Engineer: What is the target, and where does the binder sit?

Analyst: It is a cupin domain-containing protein from Myxococcia. The binder, a nanobody, covers several strands and their neighboring loops. All structures and outcomes here come from computation, not from measurement.

Engineer: The target sequence is: MTRPPPRPTIPTGDEFHVPGARVYAGPLGPAIHKRAEAMARVVYNAVHENRAFDEGDDRRGHGRDHATWVFSEEPGLEEGLFHGGLELMIDARLEPGAAIGLHRHVVTEEVYYVLEGQLSMTTVLADGREFRATLRPGDAHGVRLGEAHYGRAGAEGCRFLAVGFRSRGAGGR

The starting nanobody, numbered sequentially and not by an antibody scheme, is: QVQLQESGGGLVQAGGSLRLSCAVSGIDVENAITYWYRQAPGKQRELVAIIGRFGRTKYADSAKGRFTISRDNTKNTVYLQMDNLKPEDTAVYYCNARFFGSEYWGQGTQVTVSS

Predicted complex (target, then binder):
């Protein structure tokens, strides 16, 4: 339930305020510039847990992911910062050996860009073919609509950026 | 593995209230974007309310001022409190959750508002 304007003055604690731009203070509000300390941080256990697989199986997911939500555009909430299909940007740090469970993308597509450590990704295409790669810093991974993927961090963990966006088919674009 | 189960529907007189529940298993509802939709006979499914990953909410015009979406993370459940119900609110109500590119639907719960 939205309340009518006027809103209070734009918060002045955002050092990255752009004159004339709308700035939201909050864990994931739309902002052109955000300080790292204002970003929401979550520790996920067994990211994308898939209970079709046993404990310890990478496809089930296991271990911890320390996620910093750089941007979040939540579909249907009209106050997103961008007109494009951006849905999320996460600076993710998987602990050593942690795994992202097997899951299928039905509403978004994603790209990962590895910053530190290693990440082994397996992608299952819509026709069932599987592709696997071990990603090192500077390498990238993508998953498209209808595909599934899972991954495991190497012995020293993995830090990567995840960028998720709505597909053209899902949003009519 | 992920399951969404709606409950709390039923028959209610106009002006009355109902609270719908969407009990979620397999993912943490705290980290999902959860939607309530409804579909009346012969009509297209329409959005009713949204609660985001960090608690921000939004409502369709038809629900504003009467409906409240909320979440109880300890019960892993999302609620839709519906007050001042009207016959045009009669529909099957569905919850839907988005979780990192995945999407899940409940089977729906019937709400019938008699005049």
């Amino acid at each position: 339930m939205t309340r009518p304007p006027p809103r209070p003055t734009i918060p002045t604690g955002d050092e990255f305020h752009v004159p004339g731009a709308r700035v939201y203070a909050g864990p994931l509000g739309p902002a052109i510039h955000k300080r790292a300390e204002a970003m929401a941080r979550v520790v996920y256990n067994a990211v994308h847990e898939n209970r079709a697989f046993d404990e310890g199986d990478d496809r089930r997911g296991h271990g911890r992911d320390h996620a910093t939500w750089v941007f979040s555009e939540e579909p249907g909430l009209e106050e997103g910062l961008f007109h494009g299909g951006l849905e999320l940007m996460i600076d993710a740090r998987l602990e050593p050996g942690a795994a992202i469970g097997l899951h299928r993308h039905v509403v978004t597509e994603e790209v990962y860009y590895v910053l530190e450590g290693q990440l082994s990704m397996t992608t299952v295409l819509a026709d069932g073919r599987e592709f696997r790669a071990t990603l090192r810093p500077g390498d990238a991974h993508g998953v498209r609509l209808g595909e599934a993927h899972y991954g495991r961090a190497g012995a020293e963990g993995c830090r990567f950026l995840a960028v998720g966006f709505r597909s053209r088919g899902a949003g009519g674009r | 593995q992920v399951q969404l189960q709606e409950s709390g529907g039923g028959l209610v007189q106009a002006g009355g209230s109902l609270r719908l529940s969407c009990a979620v298993s397999g993912i943490d509802v705290e980290n999902a974007i959860t939607y309530w939709y409804r579909q009346a006979p012969g009509k297209q499914r329409e959005l009713v309310a949204i609660i985001g990953r960090f608690g921000r909410t939004k409502y369709a015009d038809s629900a504003k001022g009467r409906f409240t979406i909320s979440r109880d993370n300890t019960k892993n459940t999302v609620y839709l409190q519906m007050d001042n119900l009207k016959p045009e609110d009669t529909a099957v109500y569905y919850c839907n959750a988005r979780f990192f590119g995945s999407e899940y639907w409940g089977q729906g719960t019937q709400v019938t508002v008699s005049s």

How does G52F+F54Y in CDR2 fare?

Analyst: Binder Gly52 grazes target Glu74 and Leu77, while Phe54 rests on target Ala40, Val42 and Trp69. The pair is computed to be strongly unfavorable, with no reliable binding pose. A ring replacing glycine may crowd the loop, or the tyrosine hydroxyl may suit that nonpolar patch poorly.

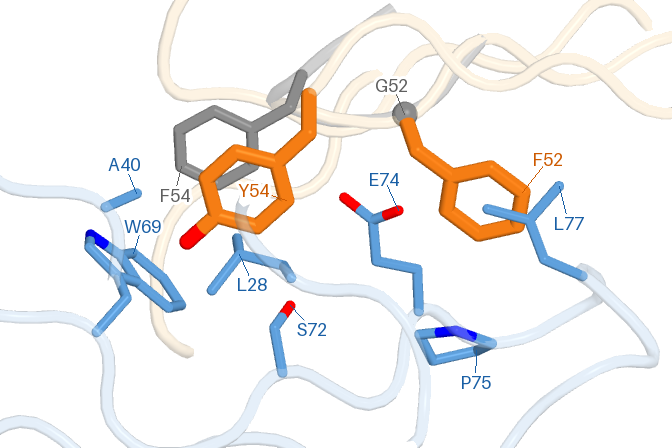
G52F+F54Y near target Trp69, Glu74 and Leu77, with old side chains gray, new ones orange and target residues blue. Here and below, any dashes link polar atoms that lie close in one sampled model; the text follows the consensus of the predictions, so the two can differ.

Engineer: What about G101N in CDR3?

Analyst: Gly101 forms backbone-to-backbone hydrogen bonds with target Val106 and Val107. The variant is inferior to the start by the score and has no dependable pose. Such close backbone pairing probably leaves little room for a side chain.

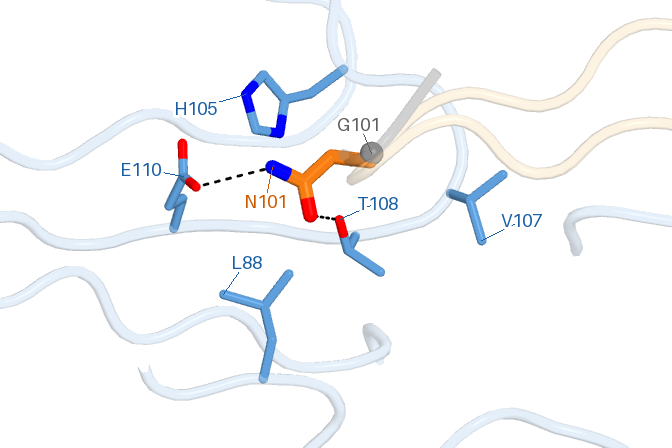
G101N near target His105, Val107 and Thr108.

Engineer: And R56V+S102D?

Analyst: In CDR2, Arg56 brushes target Leu77 and Glu78; in CDR3, Ser102 hydrogen-bonds to the backbone of target Arg104. This variant is far inferior by the score, and its placement is uncertain. Removing a positive charge and adding a negative one may be costly on a site with several glutamates.

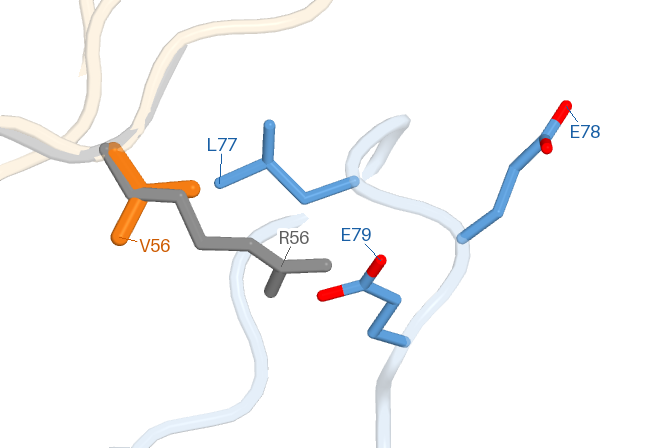
R56V beside target Leu77, Glu78 and Glu79.

Engineer: What does F100I+S102T do?

Analyst: CDR3's Phe100 lies against target Tyr44, His48 and Trp69, and Ser102 has its bond to Arg104. The combination is computed to be favorable and becomes the running best. Ile100 keeps Tyr44 and Trp69, reaches target Ile90 and hydrogen-bonds through its backbone to His48, while Thr102 leans on target His103. A branched aliphatic chain may fit this hydrophobic patch better than a ring, though the mutations cannot be credited separately.

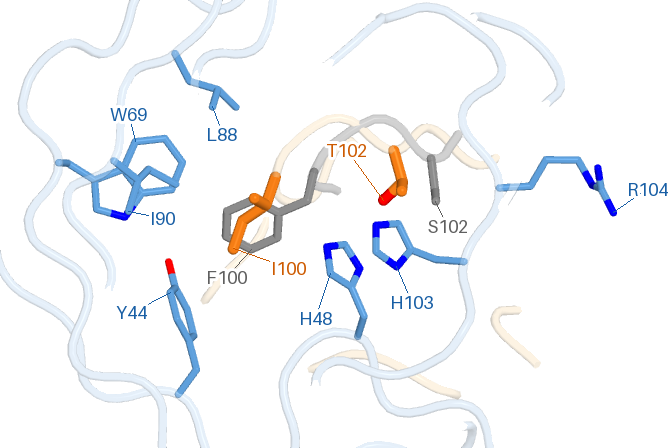
F100I+S102T among target Tyr44, His48, Trp69, Ile90 and His103.

Engineer: On that design, how does I33W+I100V do?

Analyst: CDR1's Ile33 touches target Glu74 and Leu77, and Ile100 has the contacts just described. By the score it is far inferior, and no convincing pose emerges. Tryptophan may be too bulky, or valine too short to fill the patch.

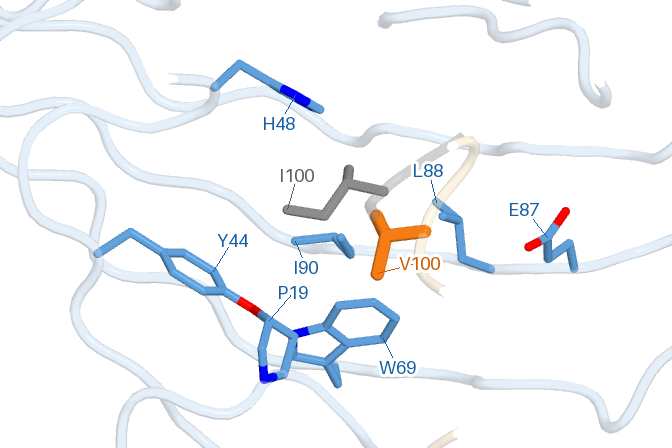
I100V near target Tyr44, Trp69 and Ile90.

Engineer: What happens with R98Y+G101R in CDR3?

Analyst: Arg98 contacts target Pro75 and Val107 and forms a salt bridge with Glu87. Gly101's backbone here bonds to target Thr108. The change is computed to be highly unfavorable, leaving the pose unresolved. Tyrosine cannot replace the charge pair, and arginine may not fit where glycine does.

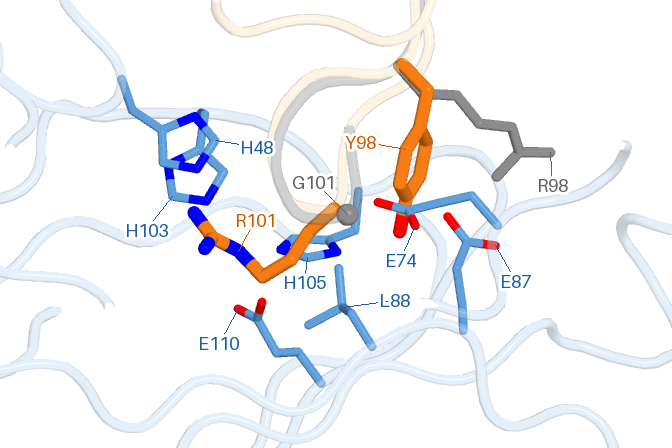
R98Y+G101R near target Glu87, His103 and His105.

Engineer: How about N31M+T57S+F99M, one mutation in each CDR?

Analyst: Asn31 touches target Tyr44, Thr57 has no stable contact, and Phe99 lies on target Tyr44, Val47 and His48. Superior by the score, this becomes the running best. The pose shifts: Met31 covers Tyr44 and Val47, Met99 retains His48, and Ser57 skims target Leu77. Methionine plausibly suits that nonpolar surface better than asparagine, but three mutations and a shift blur the cause. Binder Arg56 and Arg98 also end up near like charges, target Arg22 and Arg166 respectively.

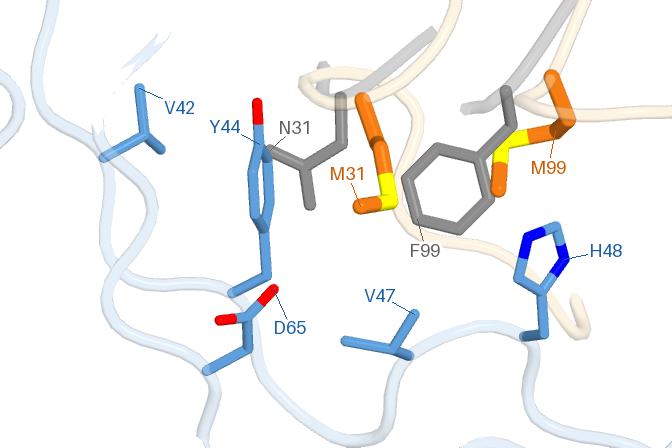
N31M+F99M beside target Tyr44, Val47 and His48.

Engineer: What of E30Y in CDR1?

Analyst: Glu30 rests on target Val42 and Tyr44, close to the similarly charged Glu15. The mutation is computed to be favorable and is carried forward. Tyr30 keeps both packing partners and hydrogen-bonds to the backbone of target Val43. Binder Asp28 gains target Tyr44 and Asn45, and Gly26 bonds to target Glu49. Relieving repulsion while laying a ring on the strand probably explains the gain.

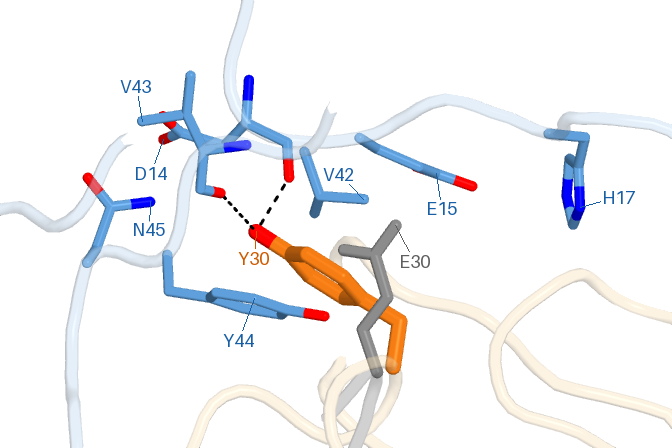
E30Y near target Glu15, Val42, Val43 and Tyr44.

Engineer: And G55P+R56F+G101A?

Analyst: CDR2's Gly55 hardly reaches target His17, Arg56 now pairs with target Glu78, and Gly101 bonds to the target's Val106, Val107 and Thr108. The variant is much inferior by the score and lacks a trustworthy pose. Replacing either glycine could strain its loop, and phenylalanine cannot form the salt bridge.

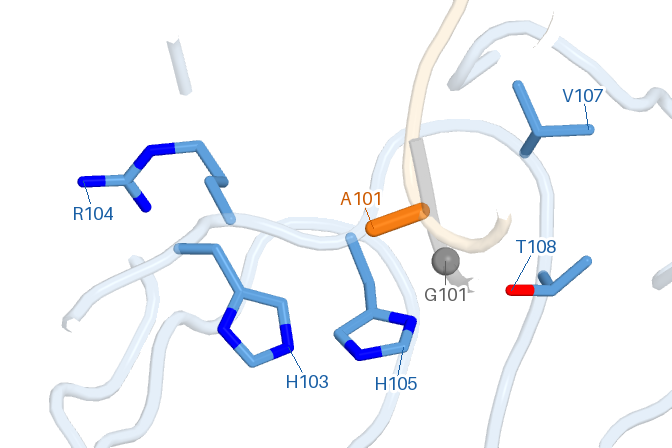
G101A beside target His105, Val107 and Thr108.

Engineer: What does R56Y do?

Analyst: It replaces the arginine paired with target Glu78, and is computed to be strongly unfavorable. Tyr56 settles on target Val18 and Leu77. Binder Arg53 gains a salt bridge to target Glu74, but Ile50 loses Leu77 and Asp28 loses its packing on target Tyr44. Arginine likely suits this acidic edge better, and the ring may disturb neighboring packing.

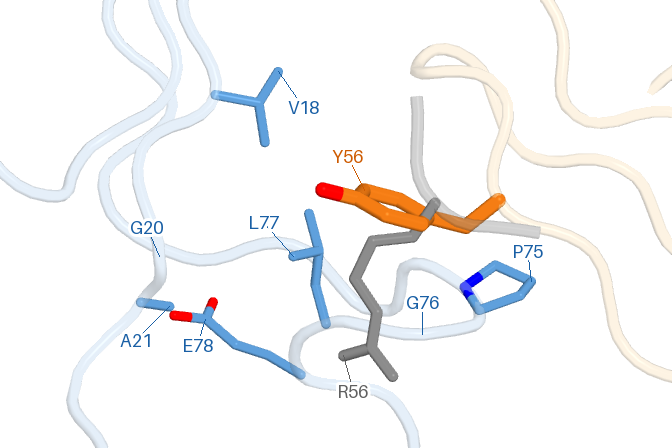
R56Y near target Val18, Leu77 and Glu78.

Engineer: How does I27P+E103Q fare?

Analyst: CDR1's Ile27 only grazes target Ala46 and His48, and CDR3's Glu103 touches target Val107. The pair is superior by the score and takes over as the running best. Pro27 nestles against target His48 and Glu49, and binder Met31 gains His48 as Met99 loses it. Gln103 keeps Val107 and hydrogen-bonds to the backbone of target Gly172. Proline may stiffen CDR1, and an amide can donate a hydrogen bond where a carboxylate cannot. Gly26's bond and Arg56's salt bridge disappear, so that bridge alone probably does not explain R56Y.

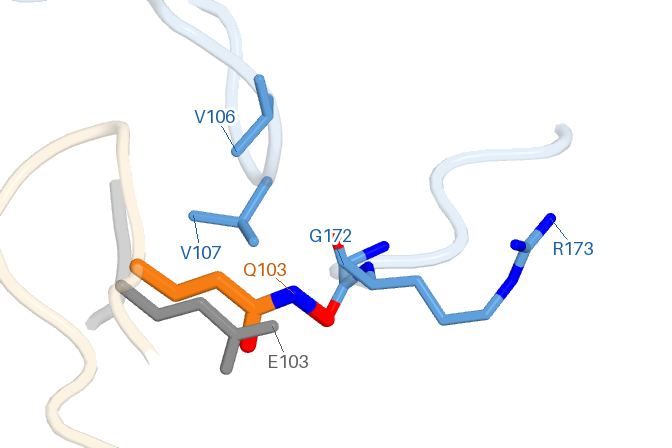
E103Q beside target Val107 and Gly172.

Engineer: What about P27H+I33L in CDR1?

Analyst: Pro27 sits on target His48 and Glu49, and Ile33 on target Glu74. The variant is far inferior by the score. His27 hydrogen-bonds to His48 but leaves Glu49, Leu33 adds target Pro75, and binder Met31 loses His48. With Arg56's salt bridge also restored, the contacts do not explain so large a drop.

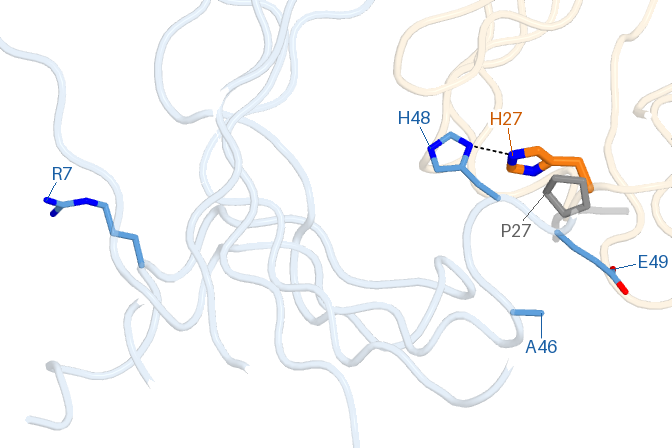
P27H near target His48 and Glu49.

Engineer: And M31I+I33P+R98S?

Analyst: Met31 spans target Tyr44, Val47 and His48, Ile33 touches target Glu74, and Arg98 holds the target's Pro75, Val107 and Glu87. Together the mutations are computed to be very unfavorable, with no credible pose. Serine gives up the salt bridge and proline may distort the backbone, but the blame cannot be divided.

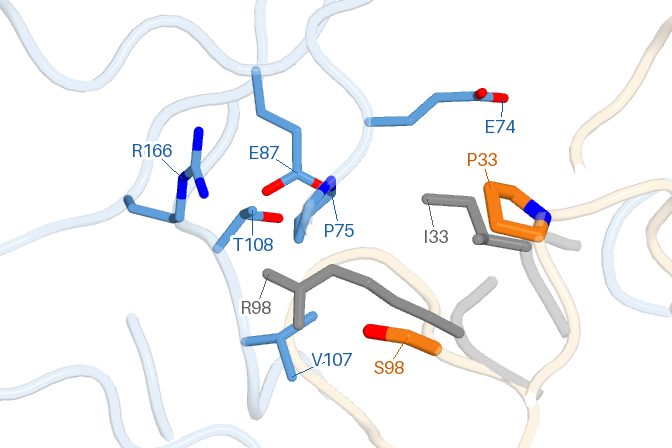
I33P+R98S near target Glu74, Pro75, Glu87 and Val107.

Engineer: What does I51R in CDR2 do?

Analyst: Ile51 has only a glancing contact with target Leu77. The score rates the variant inferior. Arg51 finds no lasting partner, and binder Met31 loses target Val47, although Arg53 and Arg56 gain salt bridges. This position usually faces a nanobody's core, so a charge there may unsettle the loop.

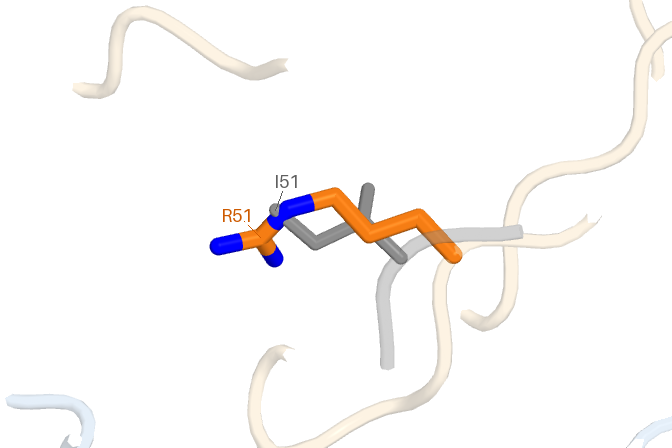
I51R, with no target residue close enough to draw.

Engineer: How about G26Y+T102Y?

Analyst: CDR1's Gly26 skims target Glu49 and Arg51, and Thr102 bonds to the backbone of target Arg104. This is computed to be unfavorable. Tyr26 lies on Arg51, while Tyr102 touches target His103 and hydrogen-bonds to target His48. Binder Met31 and Ile100 lose their contacts with His48, suggesting that the new ring displaces better partners.

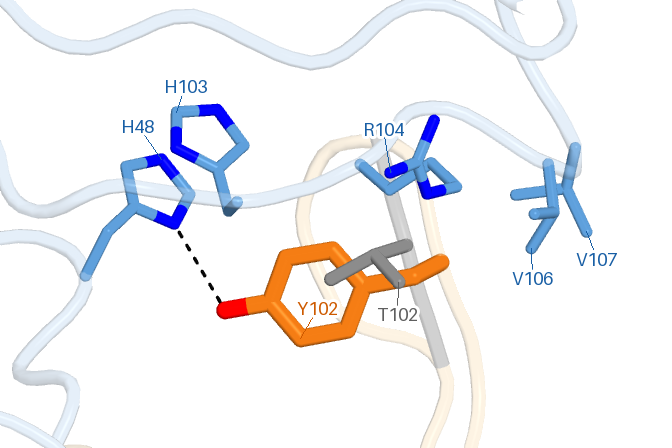
T102Y among target His48, His103 and Arg104.

Engineer: Which design is best overall?

Analyst: The one carrying I27P+E30Y+N31M+T57S+F99M+F100I+S102T+E103Q. It is far superior to the start by the score, and its interface is predicted with confidence.

Its sequence is: QVQLQESGGGLVQAGGSLRLSCAVSGPDVYMAITYWYRQAPGKQRELVAIIGRFGRSKYADSAKGRFTISRDNTKNTVYLQMDNLKPEDTAVYYCNARMIGTQYWGQGTQVTVSS

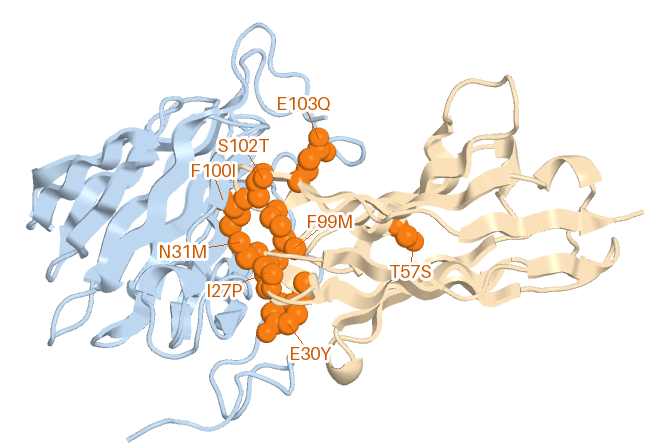
The final complex, with the target pale blue, the binder pale orange and side chains that differ from the start as orange spheres.

Engineer: What does this target want from a binder?

Analyst: The predictions favor nonpolar or aromatic side chains along target Val42 to His48, supplied by binder Pro27, Tyr30 and Met31, with Phe54 and Ile100 on target Trp69. They favor keeping binder Arg53 against target Glu74, Arg98 against Glu87, and Arg56 by Leu77 and Glu78. Binder Tyr35, Ile50 and Lys58 hold target Pro75 to Leu77. In CDR3, they favor glycine at 101 for backbone pairing, a small hydroxyl side chain at 102 and a neutral amide at 103.

They argue against an acid at binder position 30, a charge at 51, a ring at 56 and side chains at 101. Replacing Ile33 or Arg98, or adding bulk at 52 or 102, also looks risky, though those changes appear only in combinations.